Side-chain changes in a minibinder against a Galbibacter F420-dependent oxidoreductase

The starting design is a 65-residue minibinder that lays its second helix, first strand and neighbouring loops against coenzyme F420-dependent NADP oxidoreductase from Galbibacter. All structures and binding outcomes here are computed, and none comes from an assay.

Target sequence: MKPKTITIIGEYENFPQILLEDLIAQDLQLLFISAGQQKDARFIEKFDELETLAELEFISCEKQACWEADVIILYNPSVIQSKILERIREVATQKTILIISTQSTTINFKALLPHSKVIEIQEKEIKEDTLNTYFSLGEKKVSTPLDSH

Starting binder: MTLEERIRRALEYLYELLEEAPLSDSTIRRIARRLERYGEPYTFYTGIIVYLDPDTNEVRIREPQ

Backbone model:
Amino acid sequence: MKPKTITIIGEYENFPQILLEDLIAQDLQLLFISAGQQKDARFIEKFDELETLAELEFISCEKQACWEADVIILYNPSVIQSKILERIREVATQKTILIISTQSTTINFKALLPHSKVIEIQEKEIKEDTLNTYFSLGEKKVSTPLDSH
Amino acid sequence: MTLEERIRRALEYLYELLEEAPLSDSTIRRIARRLERYGEPYTFYTGIIVYLDPDTNEVRIREPQ
């Protein structure tokens, strides 16, 4: 059975470390929107010293990333232009979208993404069990899934 | 030829139908993983499907009708 795909849109360099560590410790496919080879490579280097079970990939096409996703995370969308929301709307139908904001916003994300299950949280509210509160990501991490294929 | 090389070559003839061409190496690896490790077709958001023919083990492309 293939792992769930989580797509992360936004400035991934500032993504909350608590959430990142929780995601990478699980058997997931994580898709980030590429910020260029240099920045992508520097971000990947952070995982060399962390417990990482997830597959991490960088992709240029937001539509394809969201199309493949089971869950879409929009990190700090107050810095993301509204055109991104328009581009992903058609491929996010019936998908869960977690919006993480660093500050309060008046943007009505449910109106902009009317066919998605939109969940909005503030970054300051994040703790170790945040993702389990909103998603069933399935089984906890497996250290050595060698016989799963 | 590797599976990744076969996938890239199969998709090069369709690059005008794919809005992201040429495809990155990471995308080709992701497609190959879906086909080989999981035994499942890969679908672009445009409806183009990439799969392995179960009888010939060849990479094939299917367009939406």

Residues belong to the binder unless marked as the target's. Along helix 2, R30, R33 and R37 form salt bridges with target E68, E57 and E55 respectively, while R34 and Y38 rest against the target's N-terminal loop. Y42 and T43 in strand 1, with Y45 just beyond, meet the target helix carrying Q64, W67 and E68. Each variant is made from, and compared with, the best design so far, called the incumbent.

1. E20G/R30D changes a loop glutamate that grazes target C61 and the helix 2 arginine that lies against target Q29 and pairs with target E68. The variant's predicted affinity drops sharply. No reliable pose emerges. Aspartate probably turns attraction to target E68 into repulsion, though the glycine may also contribute.

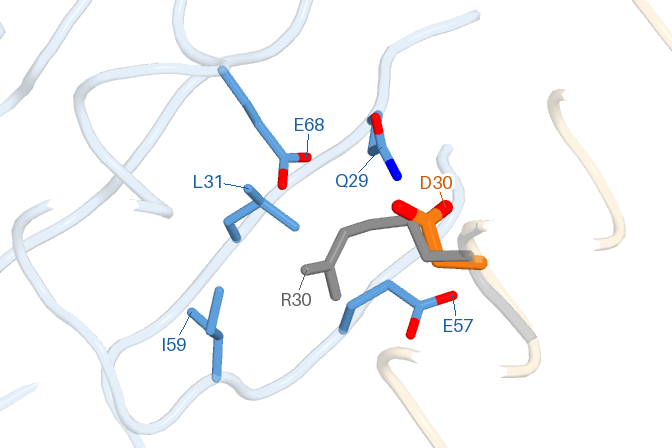
R30D overlaid on the earlier pose near target Q29, E57 and E68, with the old side chain gray, the new one orange and target residues blue. Dashes in these pictures mark polar contacts in a single prediction; some don't hold up in repeat predictions, and the text doesn't count them.

2. R34E/T43H/F44E alters R34, which rests on target K2, and two strand residues: T43 makes backbone hydrogen bonds to target Q64 and W67, and F44 brushes the same pair. When these substitutions enter the incumbent, modelled binding declines steeply. The binder cannot be placed with confidence. A bulky histidine and a new acid near target E68 could each disturb the strand's fit.

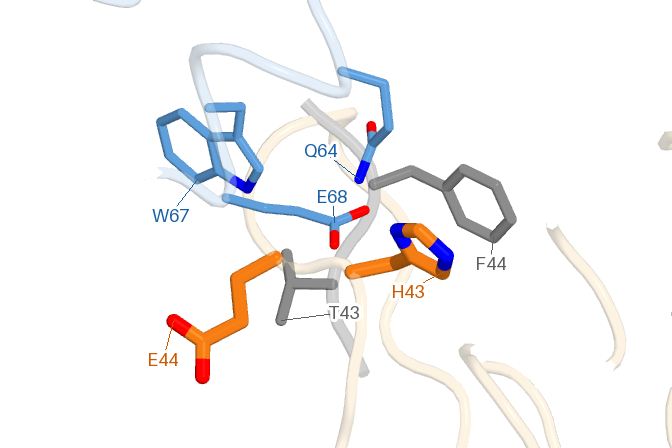
T43H and F44E overlaid on the earlier pose, with target Q64, W67 and E68.

3. Y38H/E40K replaces a helix 2 tyrosine lying against target K2 and P3, and a loop glutamate just reaching target K2. The pair appears unfavorable to predicted binding. H38 keeps target K2 but loses target P3, K40 has no stable partner, and R34 switches from target K2 to E68. The smaller ring may cover less surface, and lysine may be unwelcome beside a target lysine.

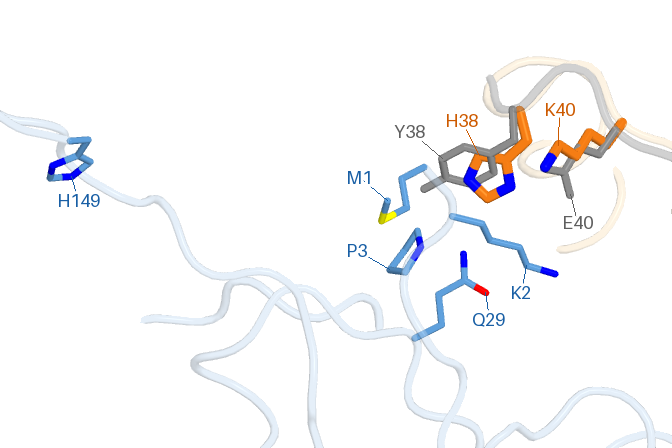
Y38H and E40K, with target M1, K2, P3, Q29 and H149.

4. I28L/T43S changes a helix 2 residue with no lasting target contact, and the strand threonine that sits against target W67. Set against the incumbent, the variant is far superior in computed binding and takes its place. S43 keeps the backbone bonds and trades packing for a further hydrogen bond to target W67, while L28 stays off the interface. R33 gains a hydrogen bond to target Q29, and R37 loses its salt bridge. Shedding threonine's methyl may let the hydroxyl fit better, although an effect of leucine within the binder cannot be excluded.

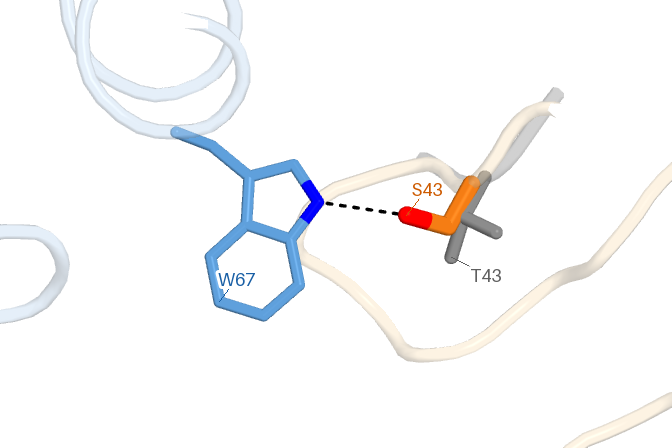
T43S beside target W67.

5. E19V/S43A removes a loop glutamate that skims target C61, along with the hydroxyl of the serine bonded to target W67. Predicted affinity decreases. A43 retains only the backbone bonds, and V19 makes no steady contact. This suggests that the hydroxyl is useful beyond serine's small size, though E19V may share the blame.

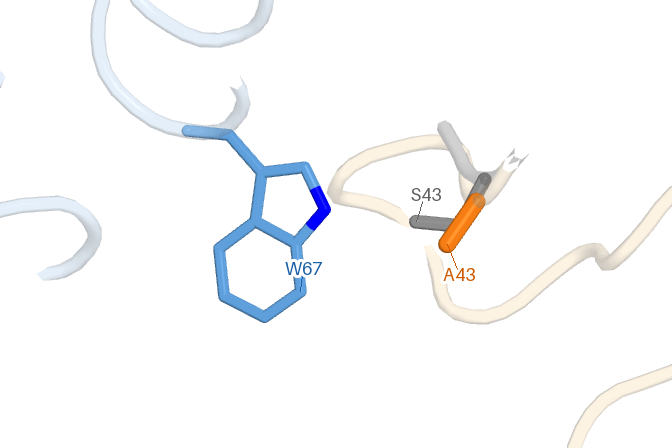
S43A beside target W67.

6. R37K/F44L swaps a helix 2 arginine, now without a steady partner, and the strand phenylalanine at the fringe of target Q64 and W67. With these in the incumbent, expected binding declines greatly. Yet K37 forms a salt bridge with target E55, L44 makes the same glancing contacts, and S24 gains a hydrogen bond to target S60. The contacts do not explain the loss. Perhaps the phenylalanine ring supports the binder's own structure.

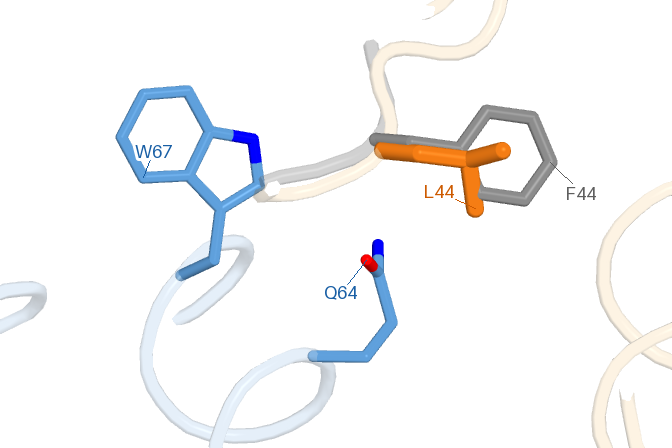
F44L, with target Q64 and W67.

7. R29H/Y42S changes a helix 2 arginine with no regular target contact, and the strand tyrosine that hydrogen-bonds to target Q64 and E68. The combination looks highly unfavorable to modelled binding. There is no dependable pose to inspect, but serine is probably too short to put its hydroxyl where tyrosine does, and it has no ring to lay against target E68.

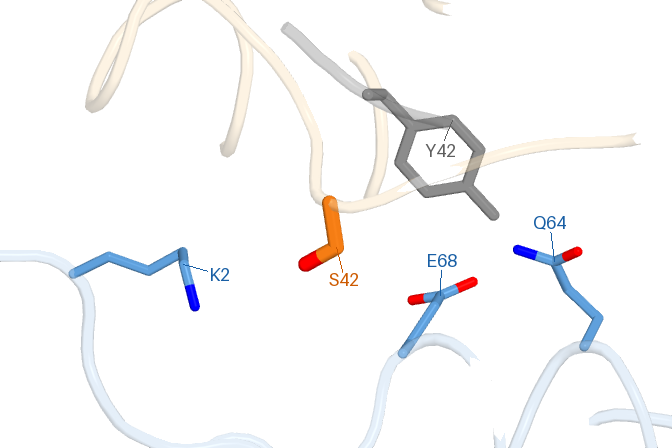
Y42S overlaid on the earlier pose, with target K2, Q64 and E68.

8. S26K/Y45A replaces a helix 2 serine touching target E57, and the loop tyrosine nestled among target K63, Q64, W67 and V91. Compared with the incumbent, its predicted binding is inferior. A45 keeps the backbone bond to target Q64 but loses packing against target Q64 and V91. K26 adds a hydrogen bond to the backbone of target L56, and E40 pairs with target K2. The missing aromatic surface likely outweighs these polar gains.

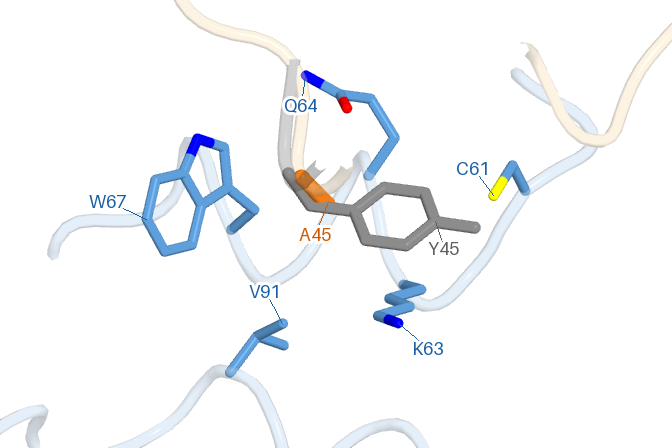
Y45A, with target C61, K63, Q64, W67 and V91.

9. E19G/E20D/T27S trims two loop glutamates and a helix 2 threonine, which lightly touch target C61, S60 and E57 respectively. Computed affinity increases, and this variant becomes the incumbent. G19 has no steady contact, D20 rests against target C61, and S27 hydrogen-bonds to target E57. A21 and P22 now meet target Q64 and I59, and F44 gains a backbone bond to target W67. Smaller side chains may let the binder settle closer, but no substitution can be credited alone.

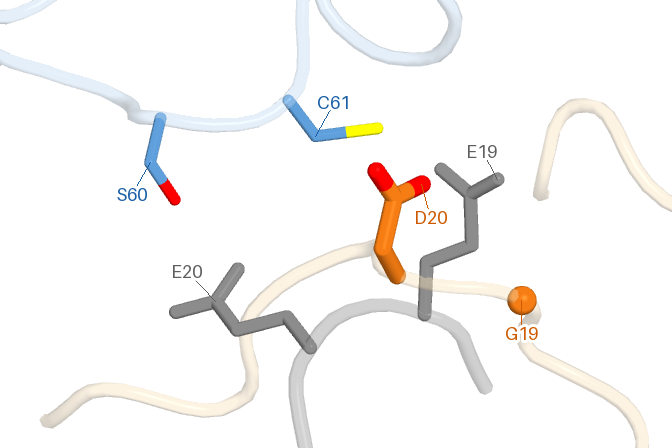
E20D and E19G, with target S60 and C61.

10. P22E/S24T changes a loop proline lying against target I59, and a loop serine that just reaches target E57. On introducing them, predicted binding improves, and both are carried forward. E22 hydrogen-bonds to target S60, while T24 has no stable partner. R30 gains packing against target E57, although D20 loosens from target C61 and S27 gives up a hydrogen bond to target E57. The new polar contact or a less constrained loop could account for the gain.

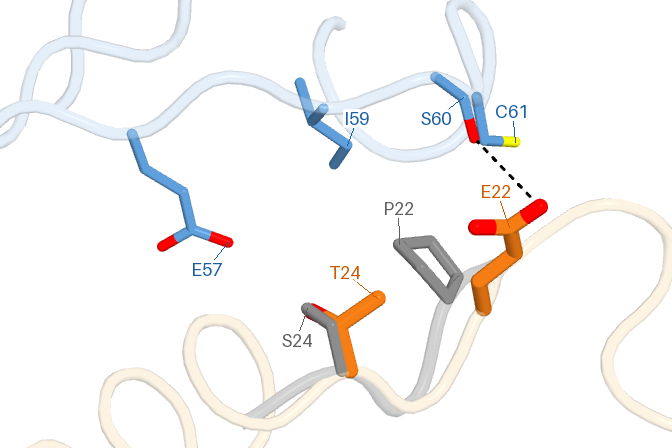
P22E and S24T, with target E57, I59, S60 and C61.

11. R30L/E40R/F44M replaces the arginine now bridging target E57 and E68, the glutamate against target K2, and the phenylalanine backbone-bonded to target W67. The set seems strongly unfavorable to computed binding. The pose shifts, with L30 touching target L31 and E57, R40 only grazing target K2, and M44 keeping the backbone bond. Losing the charge at position 30 is a likely cause, even though R33 and R37 pick up salt bridges.

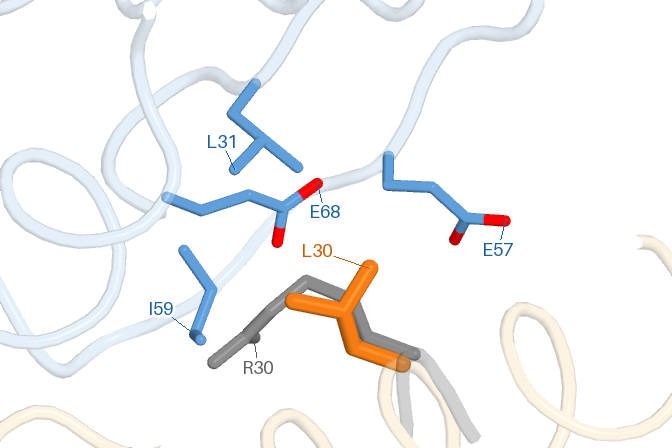
R30L with the old binder overlaid on the new pose, near target L31, E57, I59 and E68.

12. F44V/Y45K exchanges adjacent aromatics: F44, with its backbone bond to target W67, and Y45, which spans target C61, K63, Q64, W67 and V91. Against the incumbent, modelled binding is far inferior. No trustworthy pose results. Lysine would replace a broad ring with a flexible positive chain beside target K63, which plausibly hurts, and valine may compound the damage.

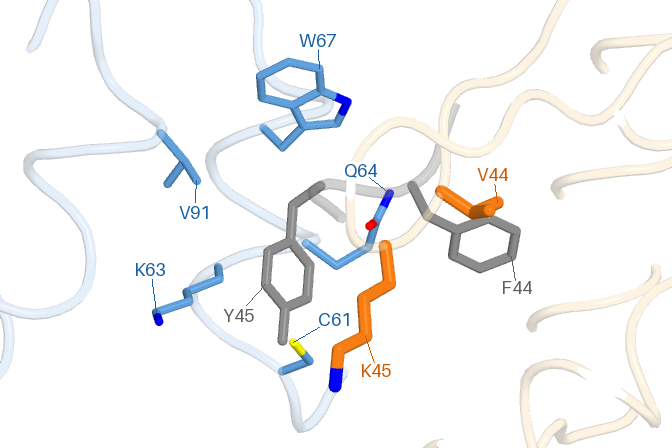
Y45K and F44V overlaid on the earlier pose, with target C61, K63, Q64, W67 and V91.

13. S26A/R33L alters two helix 2 residues: S26 hydrogen-bonds to target E57, and R33 hydrogen-bonds to target Q29 while leaning on target E55. Predicted affinity is about maintained, and the incumbent stays. A26 still touches target E57, but both hydrogen bonds disappear. They may be worth little because water can satisfy the same groups.

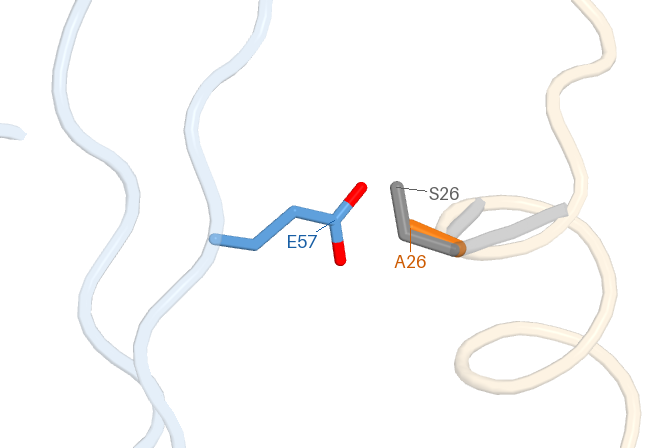
S26A beside target E57.

14. R34Q/E40Q neutralizes two residues touching target K2, of which R34 brings a like charge close to it. With both introduced, expected binding holds steady, and the incumbent is kept. Each glutamine still contacts target K2. Either charge matters little here, or removing a repulsion offsets removing an attraction.

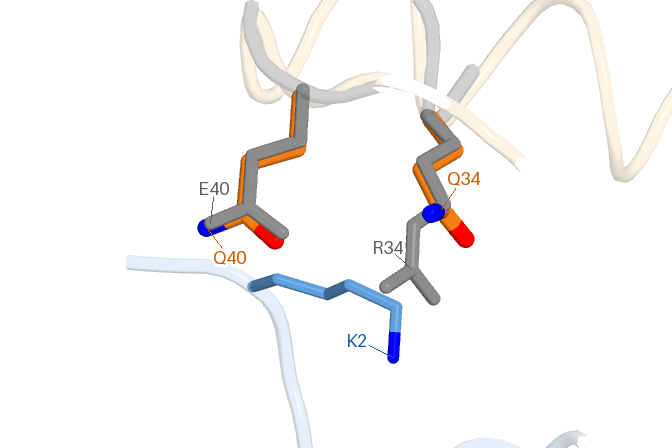
R34Q and E40Q beside target K2.

15. R30H/R33A replaces the arginine paired with target E57 and E68, and the one contacting target Q29 and E55. Together they appear unfavorable to predicted binding. H30 hydrogen-bonds to both of its predecessor's acidic partners without forming salt bridges. A33 only skims target E57, to which S26 and S27 lose their bonds. Since R33 was dispensable in variant 13, the shorter, mostly neutral histidine is the likelier cause.

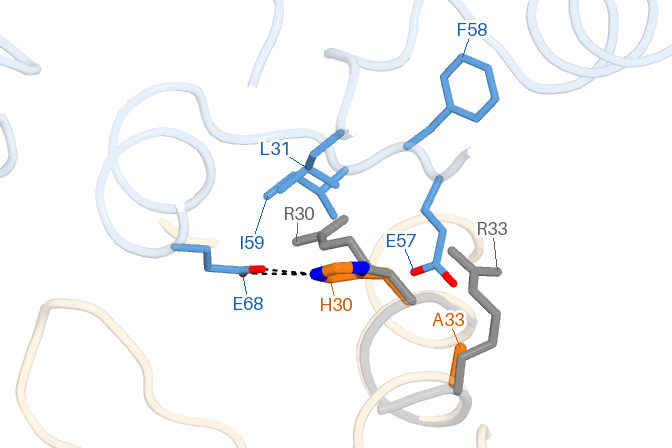
R30H and R33A with the old binder overlaid on the new pose, near target L31, E57, F58, I59 and E68.

16. Y38S/Y45P changes the tyrosine covering target M1, K2 and P3, and the tyrosine seated around target Q64 and W67. Next to the incumbent, computed binding is much inferior. S38 scarcely reaches target K2, P45 retains only target W67, and positions 43 and 45 both lose their backbone bonds to target Q64. Beyond the lost rings, proline lacks an amide hydrogen and restricts the backbone, which probably disrupts this segment.

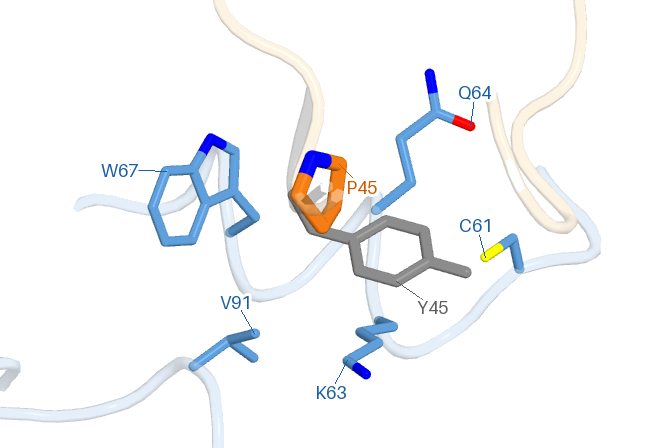
Y45P, with target C61, K63, Q64, W67 and V91.

17. D20E/R30P/F44V alters a loop aspartate grazing target C61, the arginine between target E57 and E68, and the phenylalanine backbone-bonded to target W67. Predicted affinity falls heavily. The binder finds no convincing placement. Proline cannot make the salt bridges and probably distorts helix 2, while the other substitutions may add to the loss.

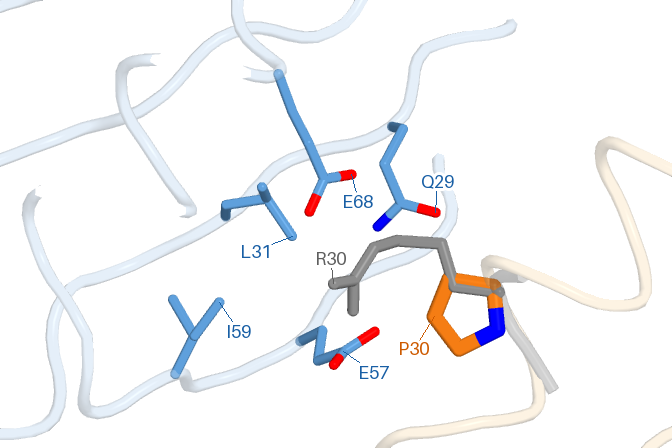
R30P overlaid on the earlier pose, with target Q29, L31, E57, I59 and E68.

The best design overall is variant 10, which carries E19G/E20D/P22E/S24T/T27S/I28L/T43S. It has a confidently modelled interface and is predicted to bind far better than the start.

Final binder: MTLEERIRRALEYLYELLGDAELTDSSLRRIARRLERYGEPYSFYTGIIVYLDPDTNEVRIREPQ

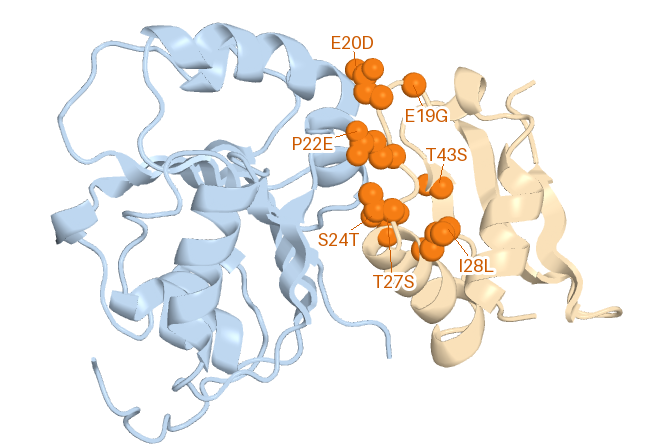
The final complex, with the target pale blue, the binder pale orange and side chains that differ from the start shown as orange spheres.

For this target, the predictions favor a long, positive side chain at binder position 30, where arginine lies across target Q29 and L31 and reaches target E57 and E68. Against the target helix bearing Q64 and W67, they favor tyrosine at 42, a small hydroxyl side chain at 43 and tyrosine at 45, with the backbone of 43 to 45 free to hydrogen-bond. They also favor keeping Y38 over the target's N-terminus, and keeping F44: every variant that replaces it fares far worse, despite its modest contacts. Since substitutions always come in groups, these assignments are inferences.

Around that core, the predictions favor smaller residues at 19, 20 and 27 taken together, and glutamate at 22 paired with threonine at 24. Positions 26, 33, 34 and 40 tolerate the neutral replacements tried. The changes to avoid are removing or reversing the charge at 30, stripping the aromatic rings, putting proline at 30 or 45, and probably placing a positive charge at 40 or 45, beside the target's lysines.